Mutating a helical minibinder against a bacterial DUF7718 protein

The target is a bacterial DUF7718 domain-containing protein, or possibly one domain of it: MVQYEAMIKDEWYGIVRYDTRHGFAHKDIIHANGRKDKQPLYFPNYSLAFTFAINDIKTLWRWYRYGYEKEMGVHE

The starting design is an 86-residue minibinder with three helices: VDFDAEIRELRELARLLGPAEIKEYIKLLKTLEEFLDAVLEYIRRQGKSGSEKRRKRQERFSRQYGSYFRRLREFYEEELERVERA

Predicted starting complex, target first:
Amino acid sequence: MVQYEAMIKDEWYGIVRYDTRHGFAHKDIIHANGRKDKQPLYFPNYSLAFTFAINDIKTLWRWYRYGYEKEMGVHE
Amino acid sequence: VDFDAEIRELRELARLLGPAEIKEYIKLLKTLEEFLDAVLEYIRRQGKSGSEKRRKRQERFSRQYGSYFRRLREFYEEELERVERA
């Protein structure tokens, strides 16, 4: 499991999770209300899914954080 | 997944970035595009030994994400040009 967390108003929140347990790889977008959008990752093996997950976070973490913050109503 | 909605939100964030940060993101996106292209080639070379339906699903998935990252990179390239011209 790989999870991106951000500190928002002095608390840590899980925002995006990549899970390869339970027989398939998937990406969960965790919303501020606790709802999760689950997306299957159709890679040939778990190594490629893991590489994708790391690079996806490295590239997009600001966008994931920004979307979560908007759901919380933190933006001015 | 609604990639168009994600690109719209990225425009708001791009206004907070300097040219050096935009250049770094362009490089990261190119790396992701190259990764997905390599995955597609890997899938095509191994498709004979597996399920055709599974192979096509894997191929479609990587192609769709590759298109998303390409569109995002093109947006950042346009944003970099705008910032450097101003």

The site runs from a strand and loop (target Q39 to N45), along a helical face bearing target L48, F52 and T59, to target R62, W63, Y66 and K70. The binder's second helix lies along the middle, its first helix covers the W63 end, and its third reaches the loop. Structures and binding changes alike come from a model's assessment of each interface, not from measurement. Each variant is built on the best design so far and compared with it, and mutations always refer to the binder.

With Q58->L/Y68->W/F69->L, predicted affinity falls sharply. In the third helix, Q58 rested against target Y42, F43 and P44, F69 lay on target F52, and Y68 only grazed target L60. The variant cannot be placed reliably on the target. Disturbed packing at the loop or at F52 is plausible, but the mutations cannot be judged separately.

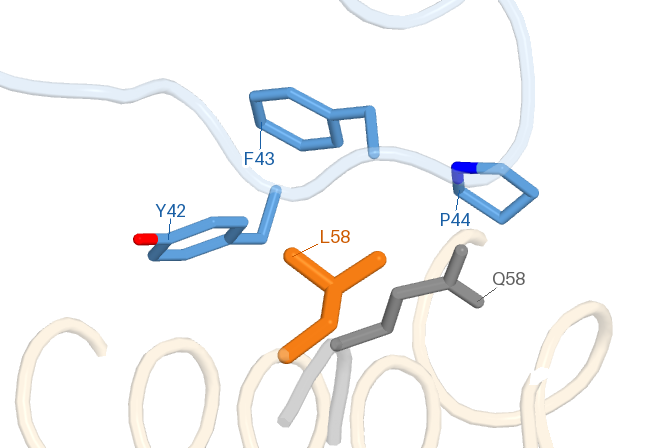
Q58->L beside target Y42, F43 and P44, overlaid on the earlier pose, with the old side chain gray, the new one orange and target residues blue. Dashes in these pictures mark polar contacts in a single prediction; the discussion ignores those that don't recur across predictions.

V1->T/E12->M/L13->P reduces predicted binding. V1 touched target Q39, E12 hydrogen-bonded to target Y66, and L13 lay against target W63 and Y66. The new binding position is uncertain. Proline lacks the backbone NH that a helix needs, so it may distort the first helix where it meets these aromatic rings.

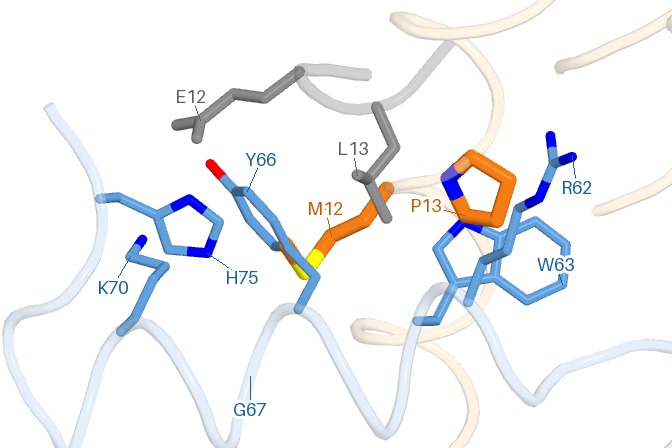
L13->P and E12->M near target R62, W63, Y66 and K70, overlaid on the earlier pose.

E9->Q leaves predicted binding essentially unchanged. The glutamate formed a salt bridge with target K70, whereas the neutral glutamine only brushes target W63 and Y66. This ion pair seems dispensable, as pairs exposed to water often are. The starting design stays in place.

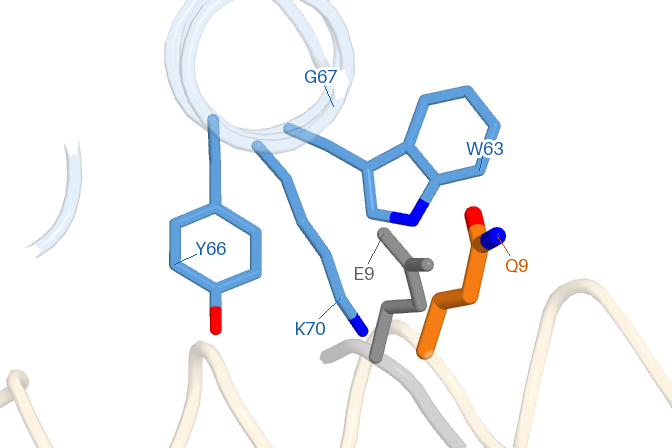
E9->Q with target W63, Y66 and K70.

For E9->D/F61->R/F69->L, predicted binding is greatly reduced, and no dependable complex emerges. Aspartate keeps the charge that paired with target K70, so the phenylalanines are likelier causes. Arginine brings a charge to where F61 nestled against target L41, Y42 and F43, and leucine offers target F52 less surface than F69 did.

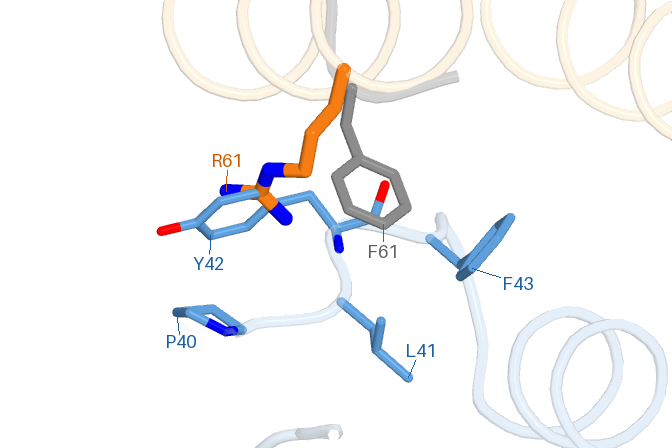
F61->R beside target P40, L41, Y42 and F43, overlaid on the earlier pose.

The variant D4->N/A5->G/I7->L/L32->M improves predicted binding. Positions 4, 5 and 7 have no lasting contact with the target before or after. In the second helix, L32 lay against target N55 and T59, while the longer, more flexible methionine meets target F52, N55 and D56. Binder E12 also gains a salt bridge to target K70. A better fit at position 32 is a reasonable inference, though the other mutations could act through the fold. All four are carried forward.

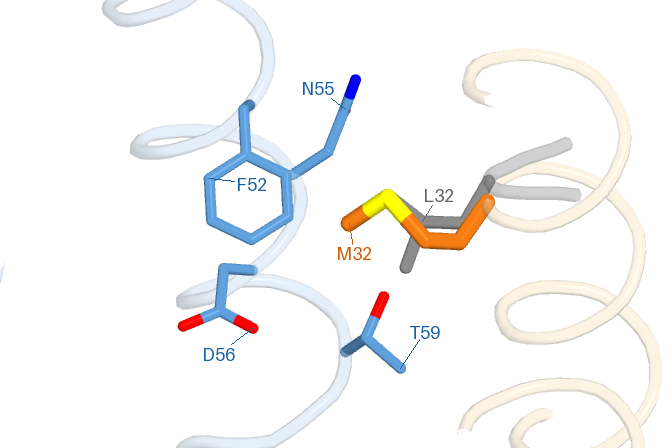
L32->M with target F52, N55, D56 and T59.

Predicted affinity drops steeply with L28->Q/M32->W/L36->Y/V39->M, and the model cannot settle on a binding position. These second-helix residues covered the middle of the site: L28 on target T59, M32 on target F52, N55 and D56, L36 on target F43, and V39 on target F43 and L48. One becomes polar and the others grow, which probably overcrowds a closely fitted surface.

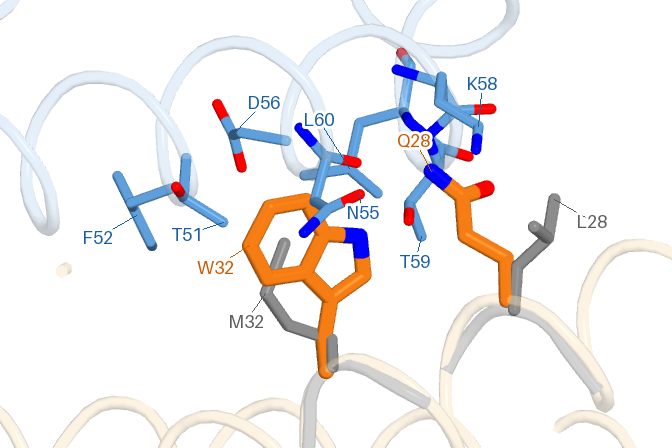
M32->W and L28->Q near target F52, N55, D56 and T59, overlaid on the earlier pose.

E9->D/E12->V/Q46->R makes little difference to predicted binding and is not kept. D9 preserves the salt bridge to target K70 and touches target W63 and Y66. V12 gives up the glutamate's bonds to target Y66 and K70 but lies against the tyrosine ring, perhaps a fair exchange. R46 loses the glutamine's faint contact with target P44.

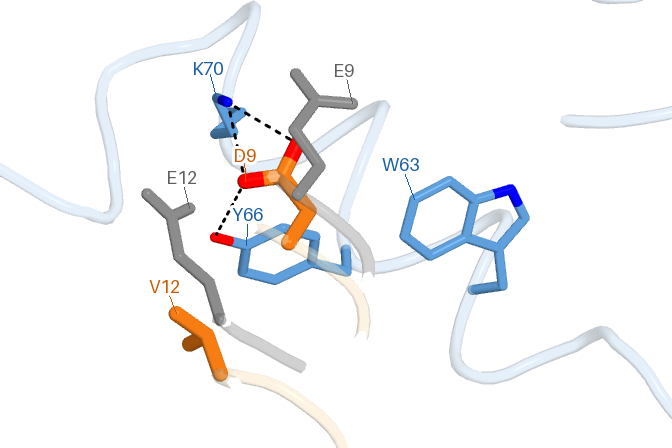
E9->D and E12->V with target W63, Y66 and K70.

Under E9->I/Q58->G/F61->W/Y65->H, predicted affinity falls. W61 keeps the phenylalanine's contacts, reaches target F52 and hydrogen-bonds to the backbone of target P40. However, G58 retains only a trace of the glutamine's contact with the target loop, and H65 loses the tyrosine's hold on target K27 and F52. I9 trades target W63 and K70 for target Y66. The losses seem to outweigh the gains, and glycine may also loosen the third helix.

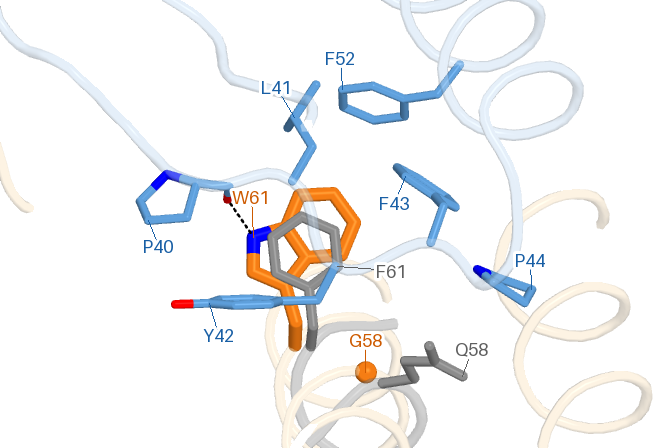
F61->W and Q58->G with target P40, L41, Y42, F43, P44 and F52.

L10->M/M32->R/R57->M/F61->I brings a large fall in predicted affinity, leaving the new contacts uncertain. L10 touched target W63 and R57 touched target Y42. Arginine at 32 could in principle pair with target D56, but it may bury a charge beside target F52. Isoleucine at 61 also removes the ring that lay on target L41, Y42 and F43. Either could account for the loss.

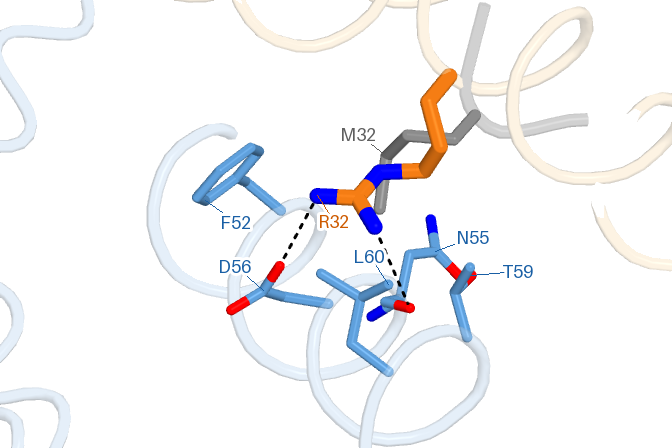
M32->R with target F52, N55, D56, T59 and L60.

Predicted binding holds level with Y65->W. Tryptophan lies against target F52 as tyrosine did, but the hydrogen bond to target K27 disappears. Aromatic packing therefore appears to matter more here than the hydroxyl group. The best design so far retains its tyrosine.

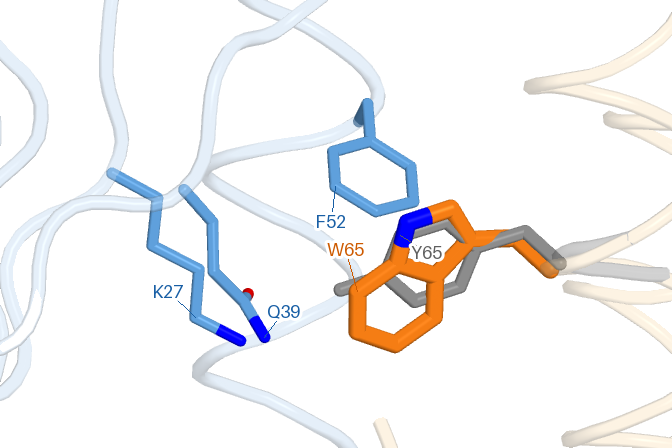
Y65->W with target K27, Q39 and F52.

With L29->A/F35->I/Y42->E, predicted affinity rises. All three second-helix side chains become smaller. A29 only skims target T59, where leucine made firm contact. I35 leaves target F43 and L48, keeps target T51 and F52, and adds target N55. E42 lies against target P44 and L48, as the tyrosine did. Elsewhere, binder L17 meets target R62, while binder L36 and Q58 lose some loop contacts. Less bulk may let the helix seat better, though no single mutation can be credited. This becomes the best design so far.

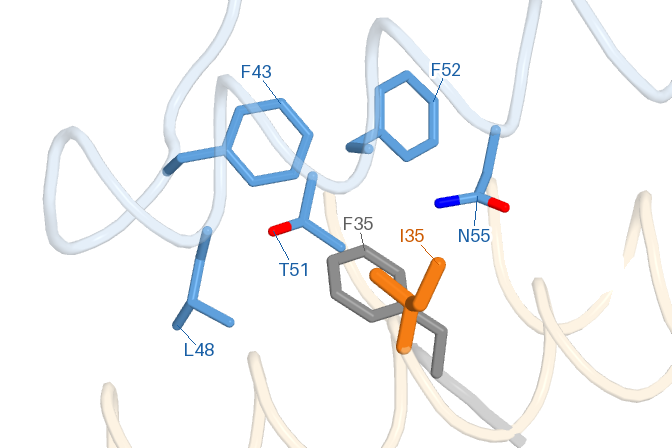
F35->I with target F43, L48, T51, F52 and N55.

E9->D/E21->N/R57->H/F61->Y leaves predicted binding about where it was and is set aside. D9 and N21 lose salt bridges to target K70 and R62, respectively. H57 stays on target Y42 and adds a hydrogen bond to the backbone of target P40. Y61 keeps target L41, exchanges target Y42 and F43 for F52, and hydrogen-bonds to target Q39. Gains at one end of the site may offset losses at the other.

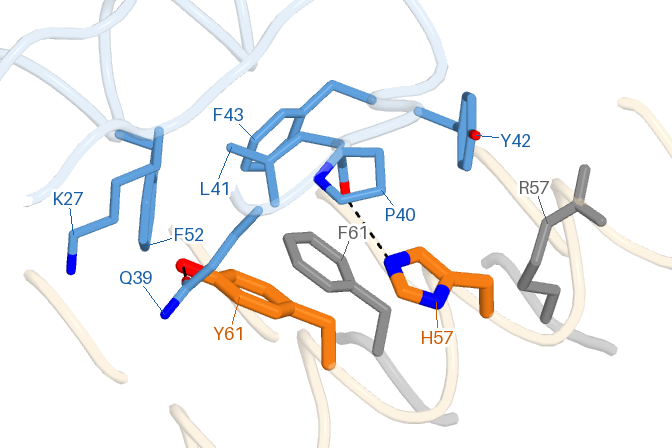
F61->Y and R57->H with target Q39, P40, L41, Y42, F43 and F52.

The single mutation E42->S reduces predicted binding. Glutamate lay against target P44 and L48, but serine hardly reaches them or target N45. The hydrogen bond from binder Q46 to the backbone of target P44 is lost too. Glutamate's methylene groups probably supply packing that serine is too short to provide.

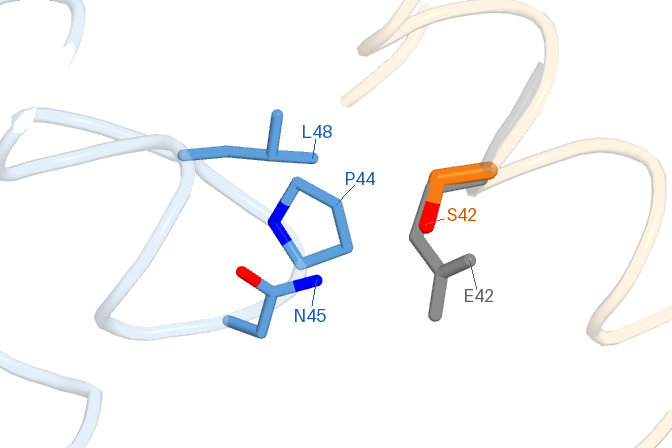
E42->S with target P44, N45 and L48.

Y25->T greatly improves predicted binding. This second-helix tyrosine lay against target R62 and hydrogen-bonded to it, whereas threonine makes only glancing contact with target T59 and R62. With the ring gone, binder E24 forms a salt bridge to that arginine, and binder E21 packs against it. The tyrosine may have kept R62 from better partners, so a residue with good contacts of its own can still be a hindrance. T25 is carried forward.

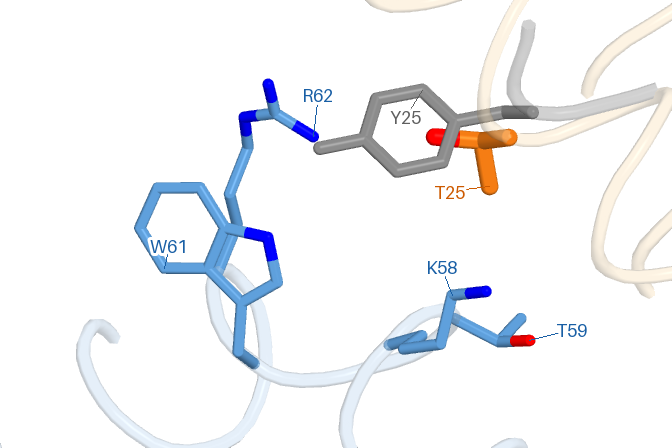
Y25->T with target K58, T59, W61 and R62.

Predicted binding is much reduced by L10->N/L17->I/E21->R/E42->Q. R21 replaces a salt bridge to target R62 with a nearby like charge. Polar N10 largely lets go of target W63, and binder E6 and E9 lose that ring as well. I17 remains marginal at target R62, and Q42 preserves the packing on target P44 and L48. Repulsion and the uncovering of W63 are the likeliest causes.

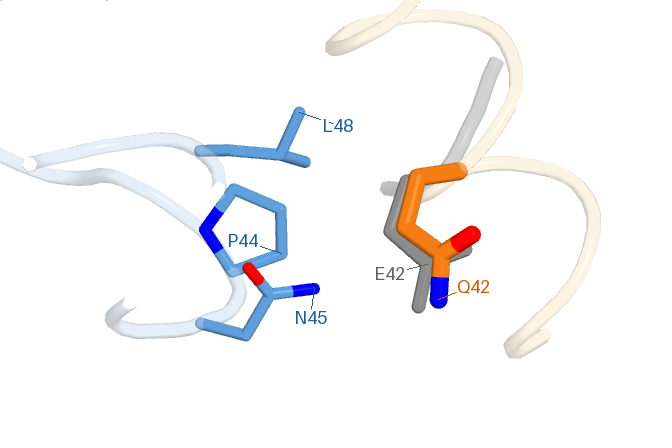
E42->Q with target P44, N45 and L48.

L28->H has no appreciable effect on predicted binding. Histidine rests on target K58 and T59 just as leucine did, and the backbone at position 28 gains a hydrogen bond to T59. This partly polar patch seems to accept either side chain. Leucine is retained.

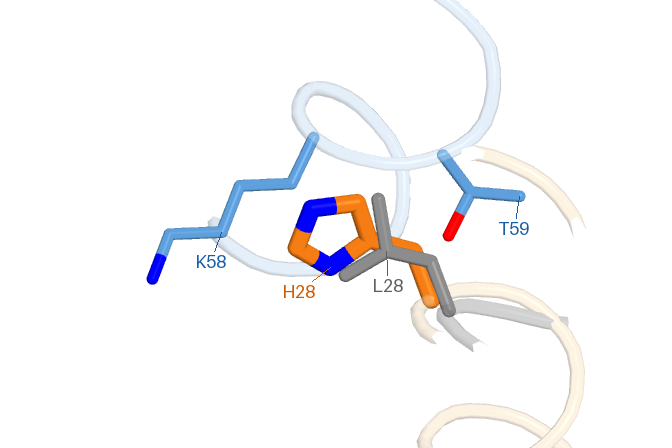
L28->H with target K58 and T59.

Predicted affinity falls with Q58->I. Glutamine touched target Y42, and isoleucine extends the contact to target F43 and P44. Yet binder I43 comes away from target P44, and binder F69 from target F52. The branched side chain may shift the helices, gaining contact locally at a cost elsewhere.

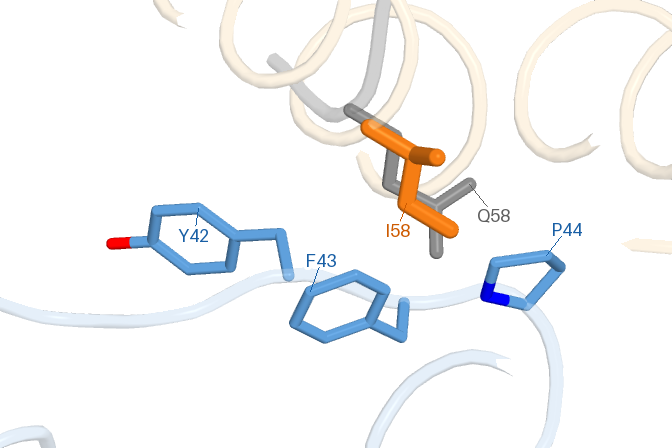
Q58->I with target Y42, F43 and P44.

E24->Y/A38->Y/E42->V/R57->W strongly reduces predicted binding. Y24 forfeits the salt bridge to target R62 and merely grazes target K58. V42 keeps target P44 but loses target L48, which Y38 now contacts more fully than alanine did. W57 stays on target Y42 and adds packing and a backbone hydrogen bond at target P40. Meanwhile, the first helix loses contacts with target W63 and Y66. The added bulk may tilt the binder toward the loop, compounding the lost ion pair.

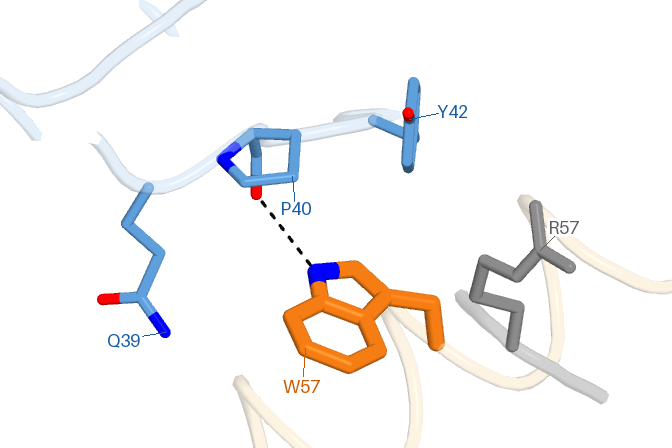
R57->W with target Q39, P40 and Y42.

The best design overall carries D4->N/A5->G/I7->L/Y25->T/L29->A/L32->M/F35->I/Y42->E. Its interface is modelled with confidence, and its predicted binding is greatly improved over the start: VDFNGELRELRELARLLGPAEIKETIKLAKTMEEILDAVLEEIRRQGKSGSEKRRKRQERFSRQYGSYFRRLREFYEEELERVERA

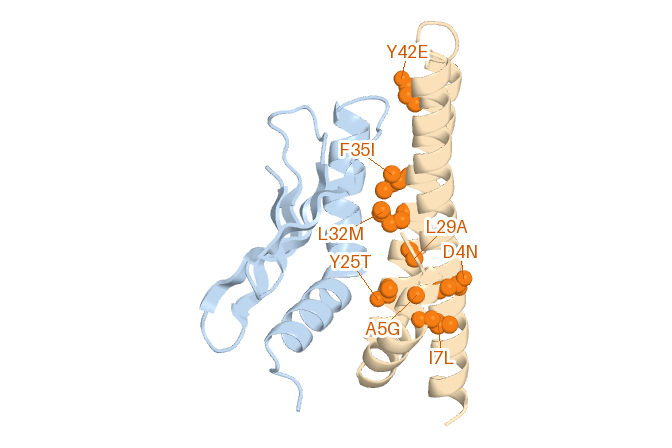
The final complex, with the target pale blue, the binder pale orange and the side chains that differ from the start as orange spheres.

The predictions favor moderately sized nonpolar side chains along the middle of this target, with binder M32, I35, L36 and V39 covering the stretch from target F43 to D56. Variants that add bulk or charge there fare poorly. Binder position 42 needs enough length to reach target P44 and L48, as glutamate does. On the third helix, the predictions favor aromatic rings at 61, 65 and 69 against target L41, Y42, F43 and F52, and glutamine over isoleucine at 58.

At the other end, the predictions favor an intact first helix, with binder L10 and L13 on target W63. Target R62 is best met by glutamates at binder positions 21 and 24, with a small residue at 25, the change most clearly tied to a large predicted gain. A positive charge facing R62 is best avoided. Binder positions 9 and 12, near target K70, and position 28 are more forgiving, and extra hydrogen bonds or packing bring no predicted benefit when contacts elsewhere give way.